# Substitutions in a minibinder against an SGTA homodimerisation domain-containing protein

The surface this binder covers is mostly helical and joins two distant stretches of the target's sequence, mixing small and hydrophobic side chains with acidic ones. The target is an SGTA homodimerisation domain-containing protein from Agaricomycetes, and the binder is a 77-residue minibinder that meets it with two helices. All structures and binding effects described here are computed predictions, not measurements.

Target sequence: MSNKQRLVLSVIDFLNQSLEDGTVSQDDKESLEVAIQCIGEAFAVDPSDSAQREKLSIQPATLQNVFDVFLKTREKVGGVSPSAAPLTPVKPVAPSAEDKAKAEKFKAEGNAQMSAKQYDKAIDAYTKAIAVDPTNPVYYSNRAAAYSSKEEHQEAIFDAEKAIEVDSSFVKAYHRLG

Starting binder: SVEELKEILREIYRKARRELRRLEREIEEVEEMMAKIPDKNSPEWKGLKKELLMLILQANQAKKIMRRSERLLKILN

Predicted complex (target, then binder):
């Protein structure tokens, strides 16, 4: 039990350090603070308790130090990749005229499902359009609209970003900011 | 079209802002209920604290969505 609590204290210290050193965006700091509190409560570890720190701390070592040493040790034992994977992954290619026509049929199906408020079916149809032609920003923006109608904002934002990323008129602006 | 994508992003922003305002009201209600319970070791207080933590996480997620939507709208302008 105490070794696990020593590990948990080290995790909490790592997370608190991450709040202050720029690792965690400002948007996520409050959520991480809540998570740290929950972890402490779940394992009965209070990082502000001096007596617990004297018993549980691995100072002056940190969890990051221990992890870095582990990674260096694992590198010395070596990994071997003897398996020849003769089939290389296929790089994306421009869709054919036939692919574009097929994707447009899936888009039309998706649009019909959007009009019928069948958002899951619309998402499925737009996903099929994307699978056939992943270079068309309209399919991503339509799928974003369907996700937004379902209140699935994370998925909607992801697709909005993809629409901007694949749009040749915006790709330079998007990468410049990223 | 670009205008269609902008409207989608604005709708995402409005929905996330609406959700955030609802969550902020629920957070205030839970905080008021917790203030009426003096024993912070009671099951009632601990249950409210758990609810409060979950509401805060949801509110932070809504804030994140709003900021991402605004960033993407700036790219399109």
């Amino acid at each position: 039990m105490s070794n696990k609590q020593r590990l948990v204290l080290s995790v909490i210290d790592f997370l608190n350090q991450s709040l202050e050193d720029g690792t965690v965006s400002q948007d996520d700091k409050e959520s991480l603070e809540v998570a740290i509190q929950c972890i402490g409560e779940a394992f009965a570890v209070d990082p502000s308790d001096s007596a617990q720190r004297e018993k549980l701390s691995i100072q002056p070592a940190t969890l990051q130090n221990v992890f870095d040493v582990f990674l260096k040790t694992r590198e010395k034992v070596g990994g071997v990749s003897p398996s020849a994977a003769p089939l290389t992954p296929v790089k994306p290619v421009a869709p054919s005229a036939e692919d574009k026509a097929k994707a447009e049929k899936f888009k039309a199906e998706g649009n019909a499902q959007m009009s019928a408020k069948q958002y899951d079916k619309a998402i499925d149809a737009y996903t099929k359009a994307i699978a056939v032609d992943p270079t068309n920003p309209v399919y991503y923006s339509n799928r974003a609209a369907a996700y937004s109608s379902k209140e699935e904002h994370q998925e909607a934002i992801f697709d909005a970003e993809k629409a901007i990323e694949v749009d040749s008129s915006f790709v330079k602006a998007y990468h410049r900011l990223g | 079209s670009v205008e269609e994508l902008k409207e989608i992003l604005r709708e995402i922003y409005r929905k996330a802002r609406r959700e955030l305002r609802r969550l902020e009201r629920e957070i205030e209600e839970v905080e008021e209920m917790m203030a009426k319970i003096p024993d912070k070791n009671s099951p009632e207080w601990k249950g409210l604290k758990k609810e409060l933590l979950m509401l805060i996480l949801q509110a932070n997620q809504a804030k994140k969505i709003m900021r991402r939507s605004e960033r993407l709208l700036k790219i399109l302008n």

Each mutant makes one substitution in the binder and is compared with the working design, the best so far.

1. What does Leu72 to Lys do to predicted binding? Result: It greatly impairs it. Leu72, on the binder's second helix, rests against the target's Ile157, Glu161 and Ile164, and the mutant cannot be placed reliably. A charge between the isoleucines probably costs more than nearby Glu161 can repay. Leu72 stays.

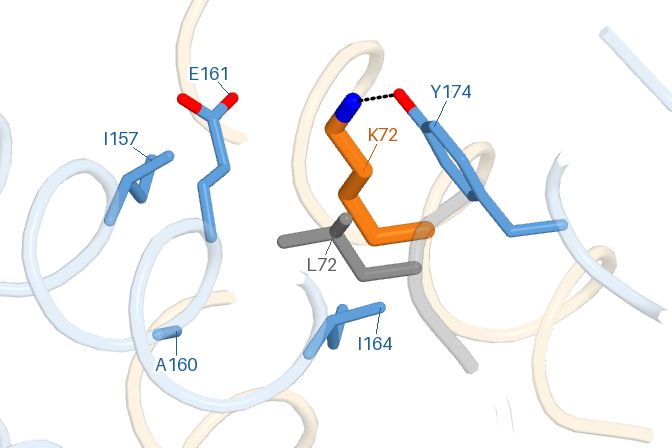
Leu72 to Lys near the target's Ile157, Glu161 and Ile164, with the old side chain gray, the new one orange and target residues blue, as in all close-ups. These views use one predicted model apiece and draw its polar contacts as dashes; a bond that most other predictions lack is treated as absent in the text.

2. Does Leu76 to Tyr help or harm predicted binding? Result: It harms it. Leu76, near the end of the second helix, touches the target's Ile164 and Phe170. With tyrosine the binder's position is uncertain, perhaps because a rigid ring with a polar tip fits this hydrophobic spot poorly. Leu76 is kept.

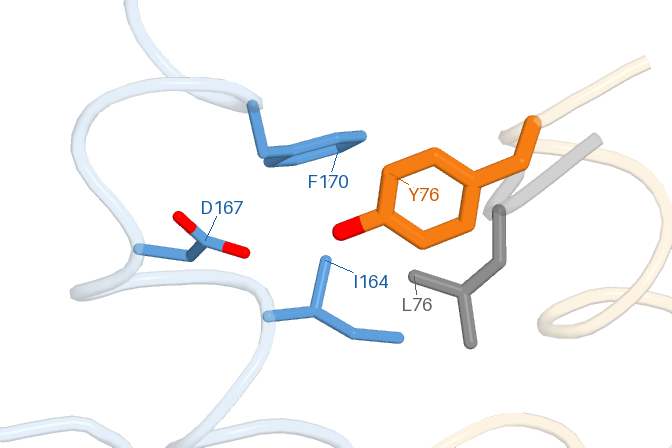
Leu76 to Tyr, with the target's Ile164, Asp167 and Phe170.

3. Is the Ile65 to Met mutant predicted to bind more tightly than the working design? Result: Yes, more tightly. On the second helix, Ile65 reaches only the target's His153, while the longer, unbranched methionine also reaches Gln154 and Ile157, which may explain the gain. Elsewhere, the binder's Arg71 gains a salt bridge to the target's Asp27, and its Lys15 loses a hydrogen bond to the target's Ser148 backbone. Met65 is carried forward.

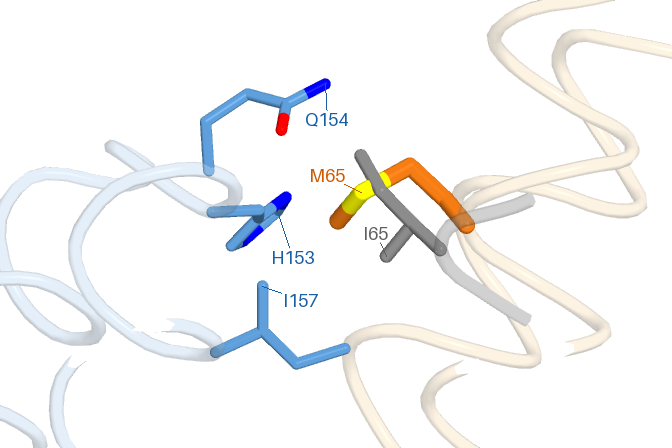
Ile65 to Met, with the target's His153, Gln154 and Ile157.

4. Does Glu11 to Lys reduce the binder's predicted hold on the target? Result: No, the hold becomes firmer. Glu11, on the first helix, has no lasting contact. Lysine forms a salt bridge with the target's Glu151, hydrogen-bonds to the Ser148 backbone and lies against His153. Reversing the charge likely suits this acidic loop residue and its surroundings. Lys11 joins the working design.

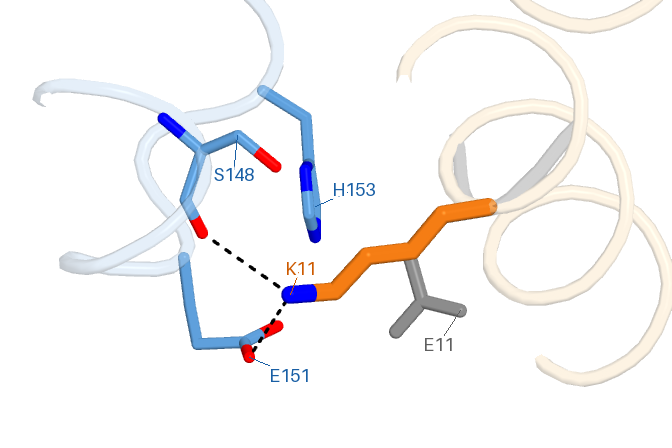
Glu11 to Lys, with the target's Ser148, Glu151 and His153.

5. How does predicted binding shift, if at all, with Leu57 to Trp? Result: It hardly shifts. Both side chains lie against the target's Ser31 and Val34 from the second helix, so the larger ring finds no new partner. The binder's Gln61 gains a hydrogen bond to Ser31, without evident benefit. Leu57 stays.

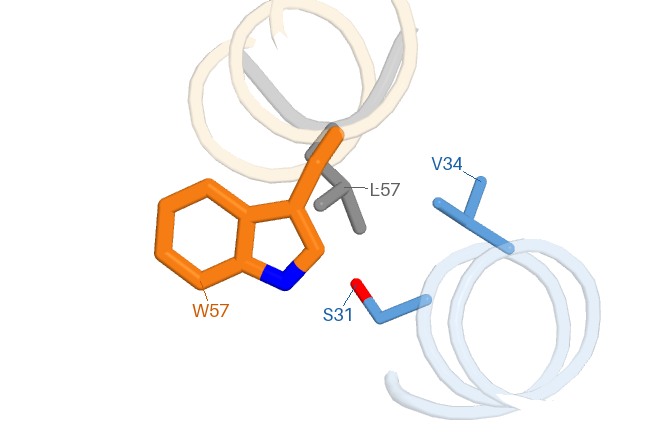
Leu57 to Trp, with the target's Ser31 and Val34.

6. What does Lys64 to Tyr do to predicted binding? Result: It impairs it. Lys64, on the second helix, forms a salt bridge with the target's Asp28, whereas tyrosine makes no consistent contact. The bridge from the binder's Lys63 to the target's Glu30 also disappears, suggesting that this acidic stretch needs positive partners. Lys64 is kept.

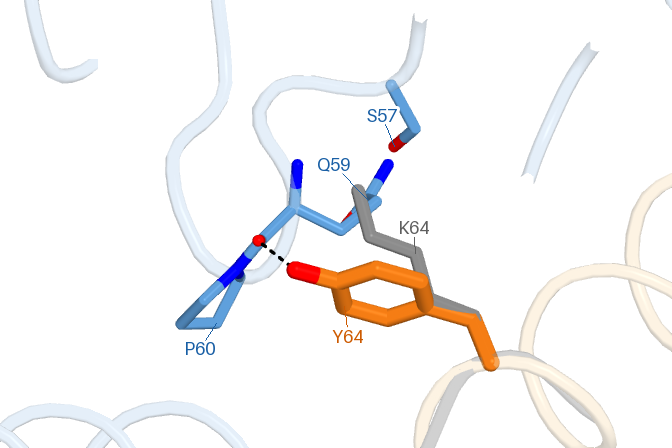
Lys64 to Tyr, with the old binder laid onto the new pose and the target's Ser57, Gln59 and Pro60 drawn.

7. Does Ile8 to Phe help or harm predicted binding? Result: It harms it badly. Ile8, on the first helix, sits against the target's Ala144, Ala145 and Ser148, and the mutant has no dependable modelled arrangement. Such small residues let a helix approach closely, probably leaving too little room for an aromatic ring. Ile8 stays.

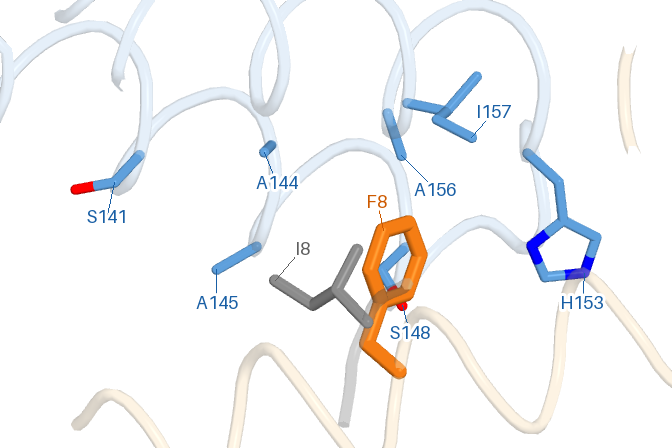
Ile8 to Phe, with target residues including Ala144, Ala145 and Ser148.

8. Is the Ile12 to Ala mutant predicted to bind more tightly than the working design? Result: Yes, more tightly. From the first helix, Ile12 touches the target's His153, Ala156 and Ile157, and alanine keeps all but Ala156. Elsewhere, the binder's Leu5 gains the target's Ala163, while its Leu72 loses Ile157 and its Ile75 loses Ala173. These contacts do not explain the improvement, though a smaller, helix-favoring residue may relieve crowding. Ala12 is carried forward.

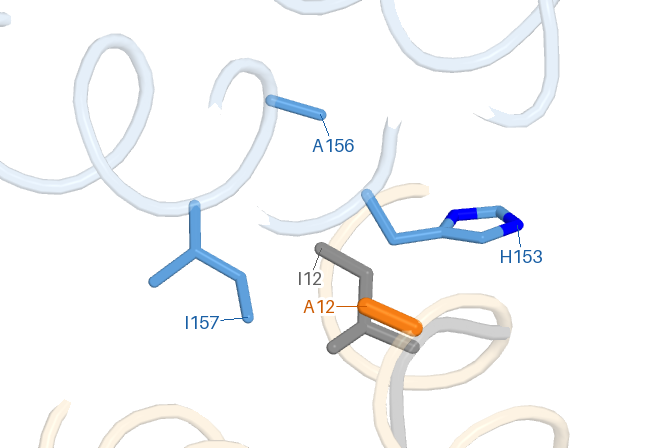
Ile12 to Ala, with the target's His153, Ala156 and Ile157.

9. Does Ile8 to Val reduce the predicted hold? Result: No, the hold is about the same. Valine keeps the target's Ala144 and Ser148 and trades Ala145 for Ala156, while the binder's Lys11 loses its bridge to the target's Glu151. A slightly smaller branched hydrophobic residue apparently serves equally well. Ile8 remains.

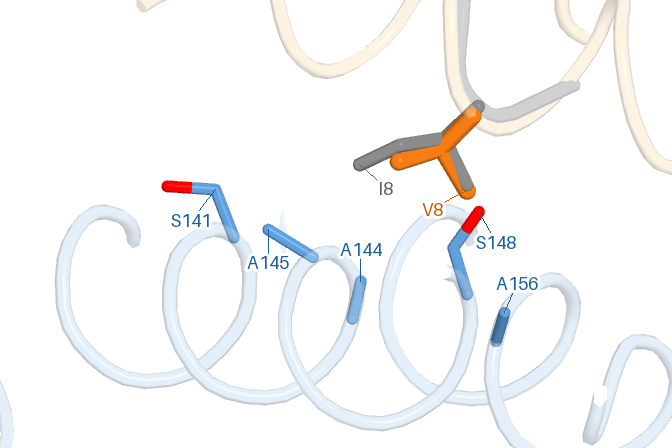
Ile8 to Val, with target residues including Ala144, Ala145, Ser148 and Ala156.

10. How does predicted binding shift, if at all, with Leu5 to Lys? Result: It shifts sharply downward. Leu5, early in the first helix, covers the target's Ser141, Ala160 and Ala163. The mutant cannot be positioned with confidence, plausibly because none of these residues can offset a buried charge. Leu5 stays.

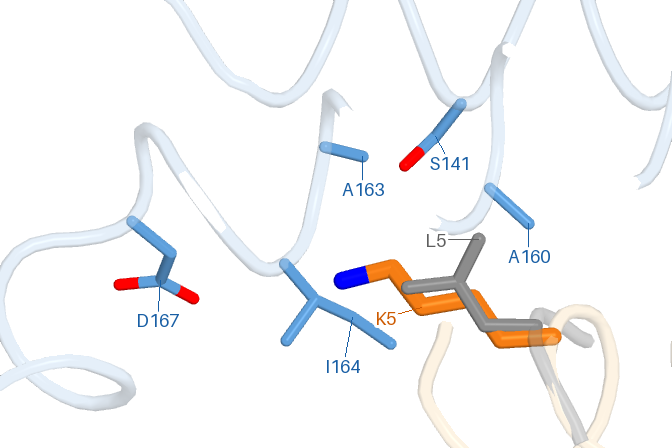
Leu5 to Lys, with target residues including Ser141, Ala160 and Ala163.

11. What does Leu57 to Trp do to predicted binding now that the working design has Ala12? Result: It has little effect. Tryptophan again meets the same target residues as leucine, Ser31 and Val34. The binder's Leu53 gains contact with the target's Gln37, and its Asn60 loses a hydrogen bond to Ser31. Bulk seems tolerated here but unrewarded, and Leu57 is kept.

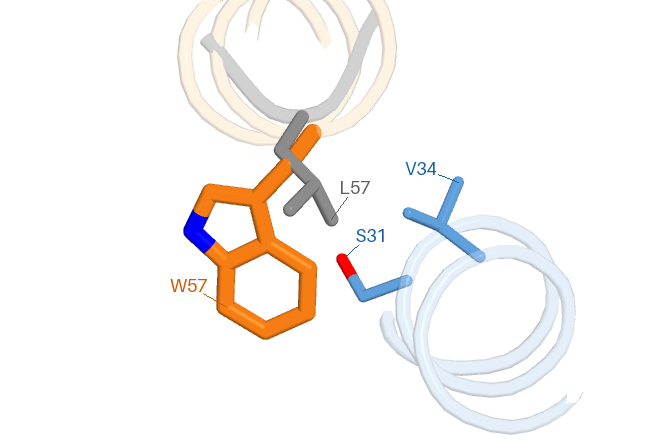
Leu57 to Trp in the design carrying Ala12, with the target's Ser31 and Val34.

12. Does Ile8 to Glu help or harm predicted binding? Result: It harms it greatly. Isoleucine's fit against the target's Ala144, Ala145 and Ser148 gives way to an unreliable placement of the binder. Burying a carboxylate there is probably costly, so, given the phenylalanine and valine mutants, the site appears to select for both modest size and nonpolar character. Ile8 stays.

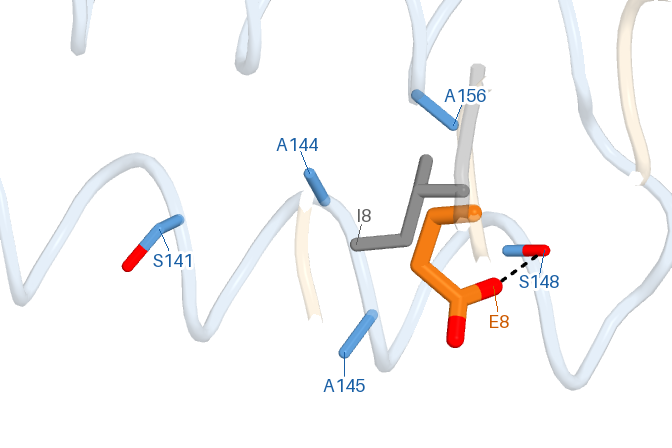
Ile8 to Glu, with target residues including Ala144, Ala145 and Ser148.

13. Is the Met65 to Leu mutant predicted to bind more tightly than the working design? Result: No, about as tightly. Leucine keeps the target's Gln154 and Ile157 but not His153, and the binder's Asn60 loses a hydrogen bond to the target's Ser31. Since the original isoleucine touches only His153, reaching Gln154 and Ile157 may be what matters. Met65 remains.

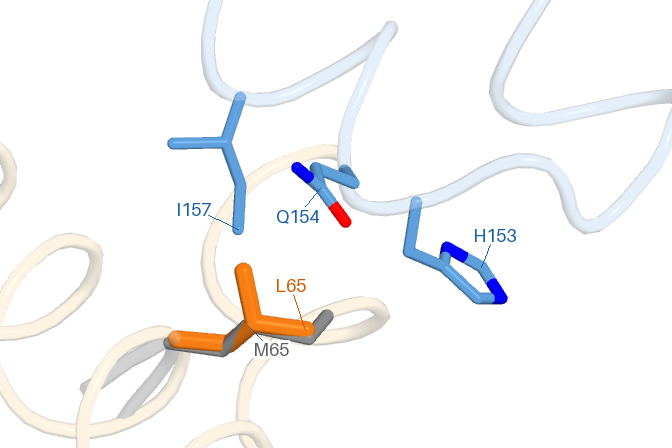
Met65 to Leu, with the target's His153, Gln154 and Ile157.

14. Does Leu9 to Lys reduce the predicted hold? Result: Yes, the hold is much reduced. Leu9, on the first helix, lies against the target's Ile157 and Ala160, and the mutant has no trustworthy modelled position. This nonpolar patch likely gives a charged group nothing in return for the water it must shed. Leu9 is kept.

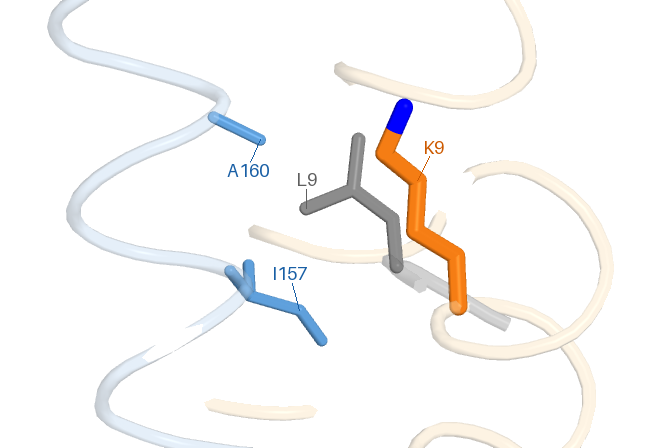
Leu9 to Lys, with the target's Ile157 and Ala160.

15. How does predicted binding shift, if at all, with Ala12 to Lys? Result: It shifts far downward. Ala12 tucks against the target's His153 and Ile157, while the lysine mutant cannot be placed reliably. With alanine also outperforming isoleucine, space here seems tight, and lysine adds charge as well as length. Ala12 stays.

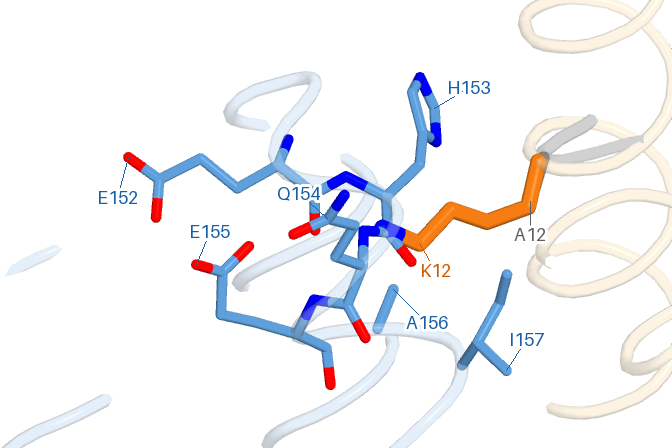
Ala12 to Lys, with the mutant laid onto the earlier design's pose and target residues including His153, Ala156 and Ile157.

The best design overall combines Glu11 to Lys, Ile12 to Ala and Ile65 to Met. Its predicted binding is far better than that of the starting binder, and its interface is modelled with confidence.

Final binder: SVEELKEILRKAYRKARRELRRLEREIEEVEEMMAKIPDKNSPEWKGLKKELLMLILQANQAKKMMRRSERLLKILN

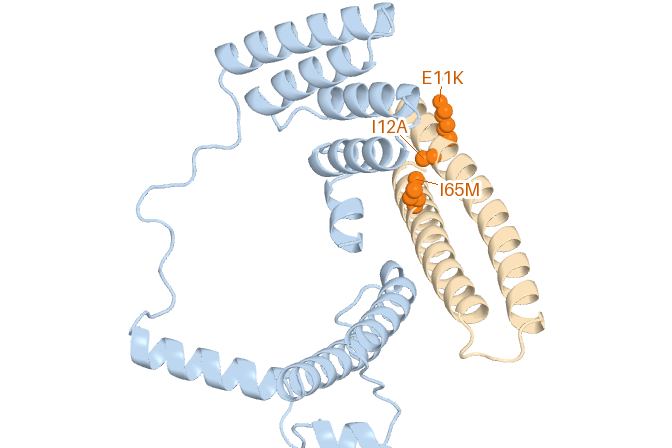
The whole final complex, with the target pale blue, the binder pale orange and side chains that differ from the start as orange spheres.

The predictions favor a close hydrophobic fit bordered by positive charge. The binder's Leu5, Ile8, Leu9, Leu72 and Leu76 carry that fit across the target surface from Ser141 to Phe170. Position 8 suits isoleucine or valine, position 12 does best with alanine among the residues tried, and position 65 suits methionine or leucine reaching the target's Gln154 and Ile157. At the borders, the predictions favor the binder's Lys11 beside the target's Glu151 and its Lys64 opposite Asp28. Tryptophan at binder position 57 offers no clear gain over leucine. They disfavor lysine at binder positions 5, 9, 12 and 72, glutamate or phenylalanine at 8, and tyrosine at 64 or 76.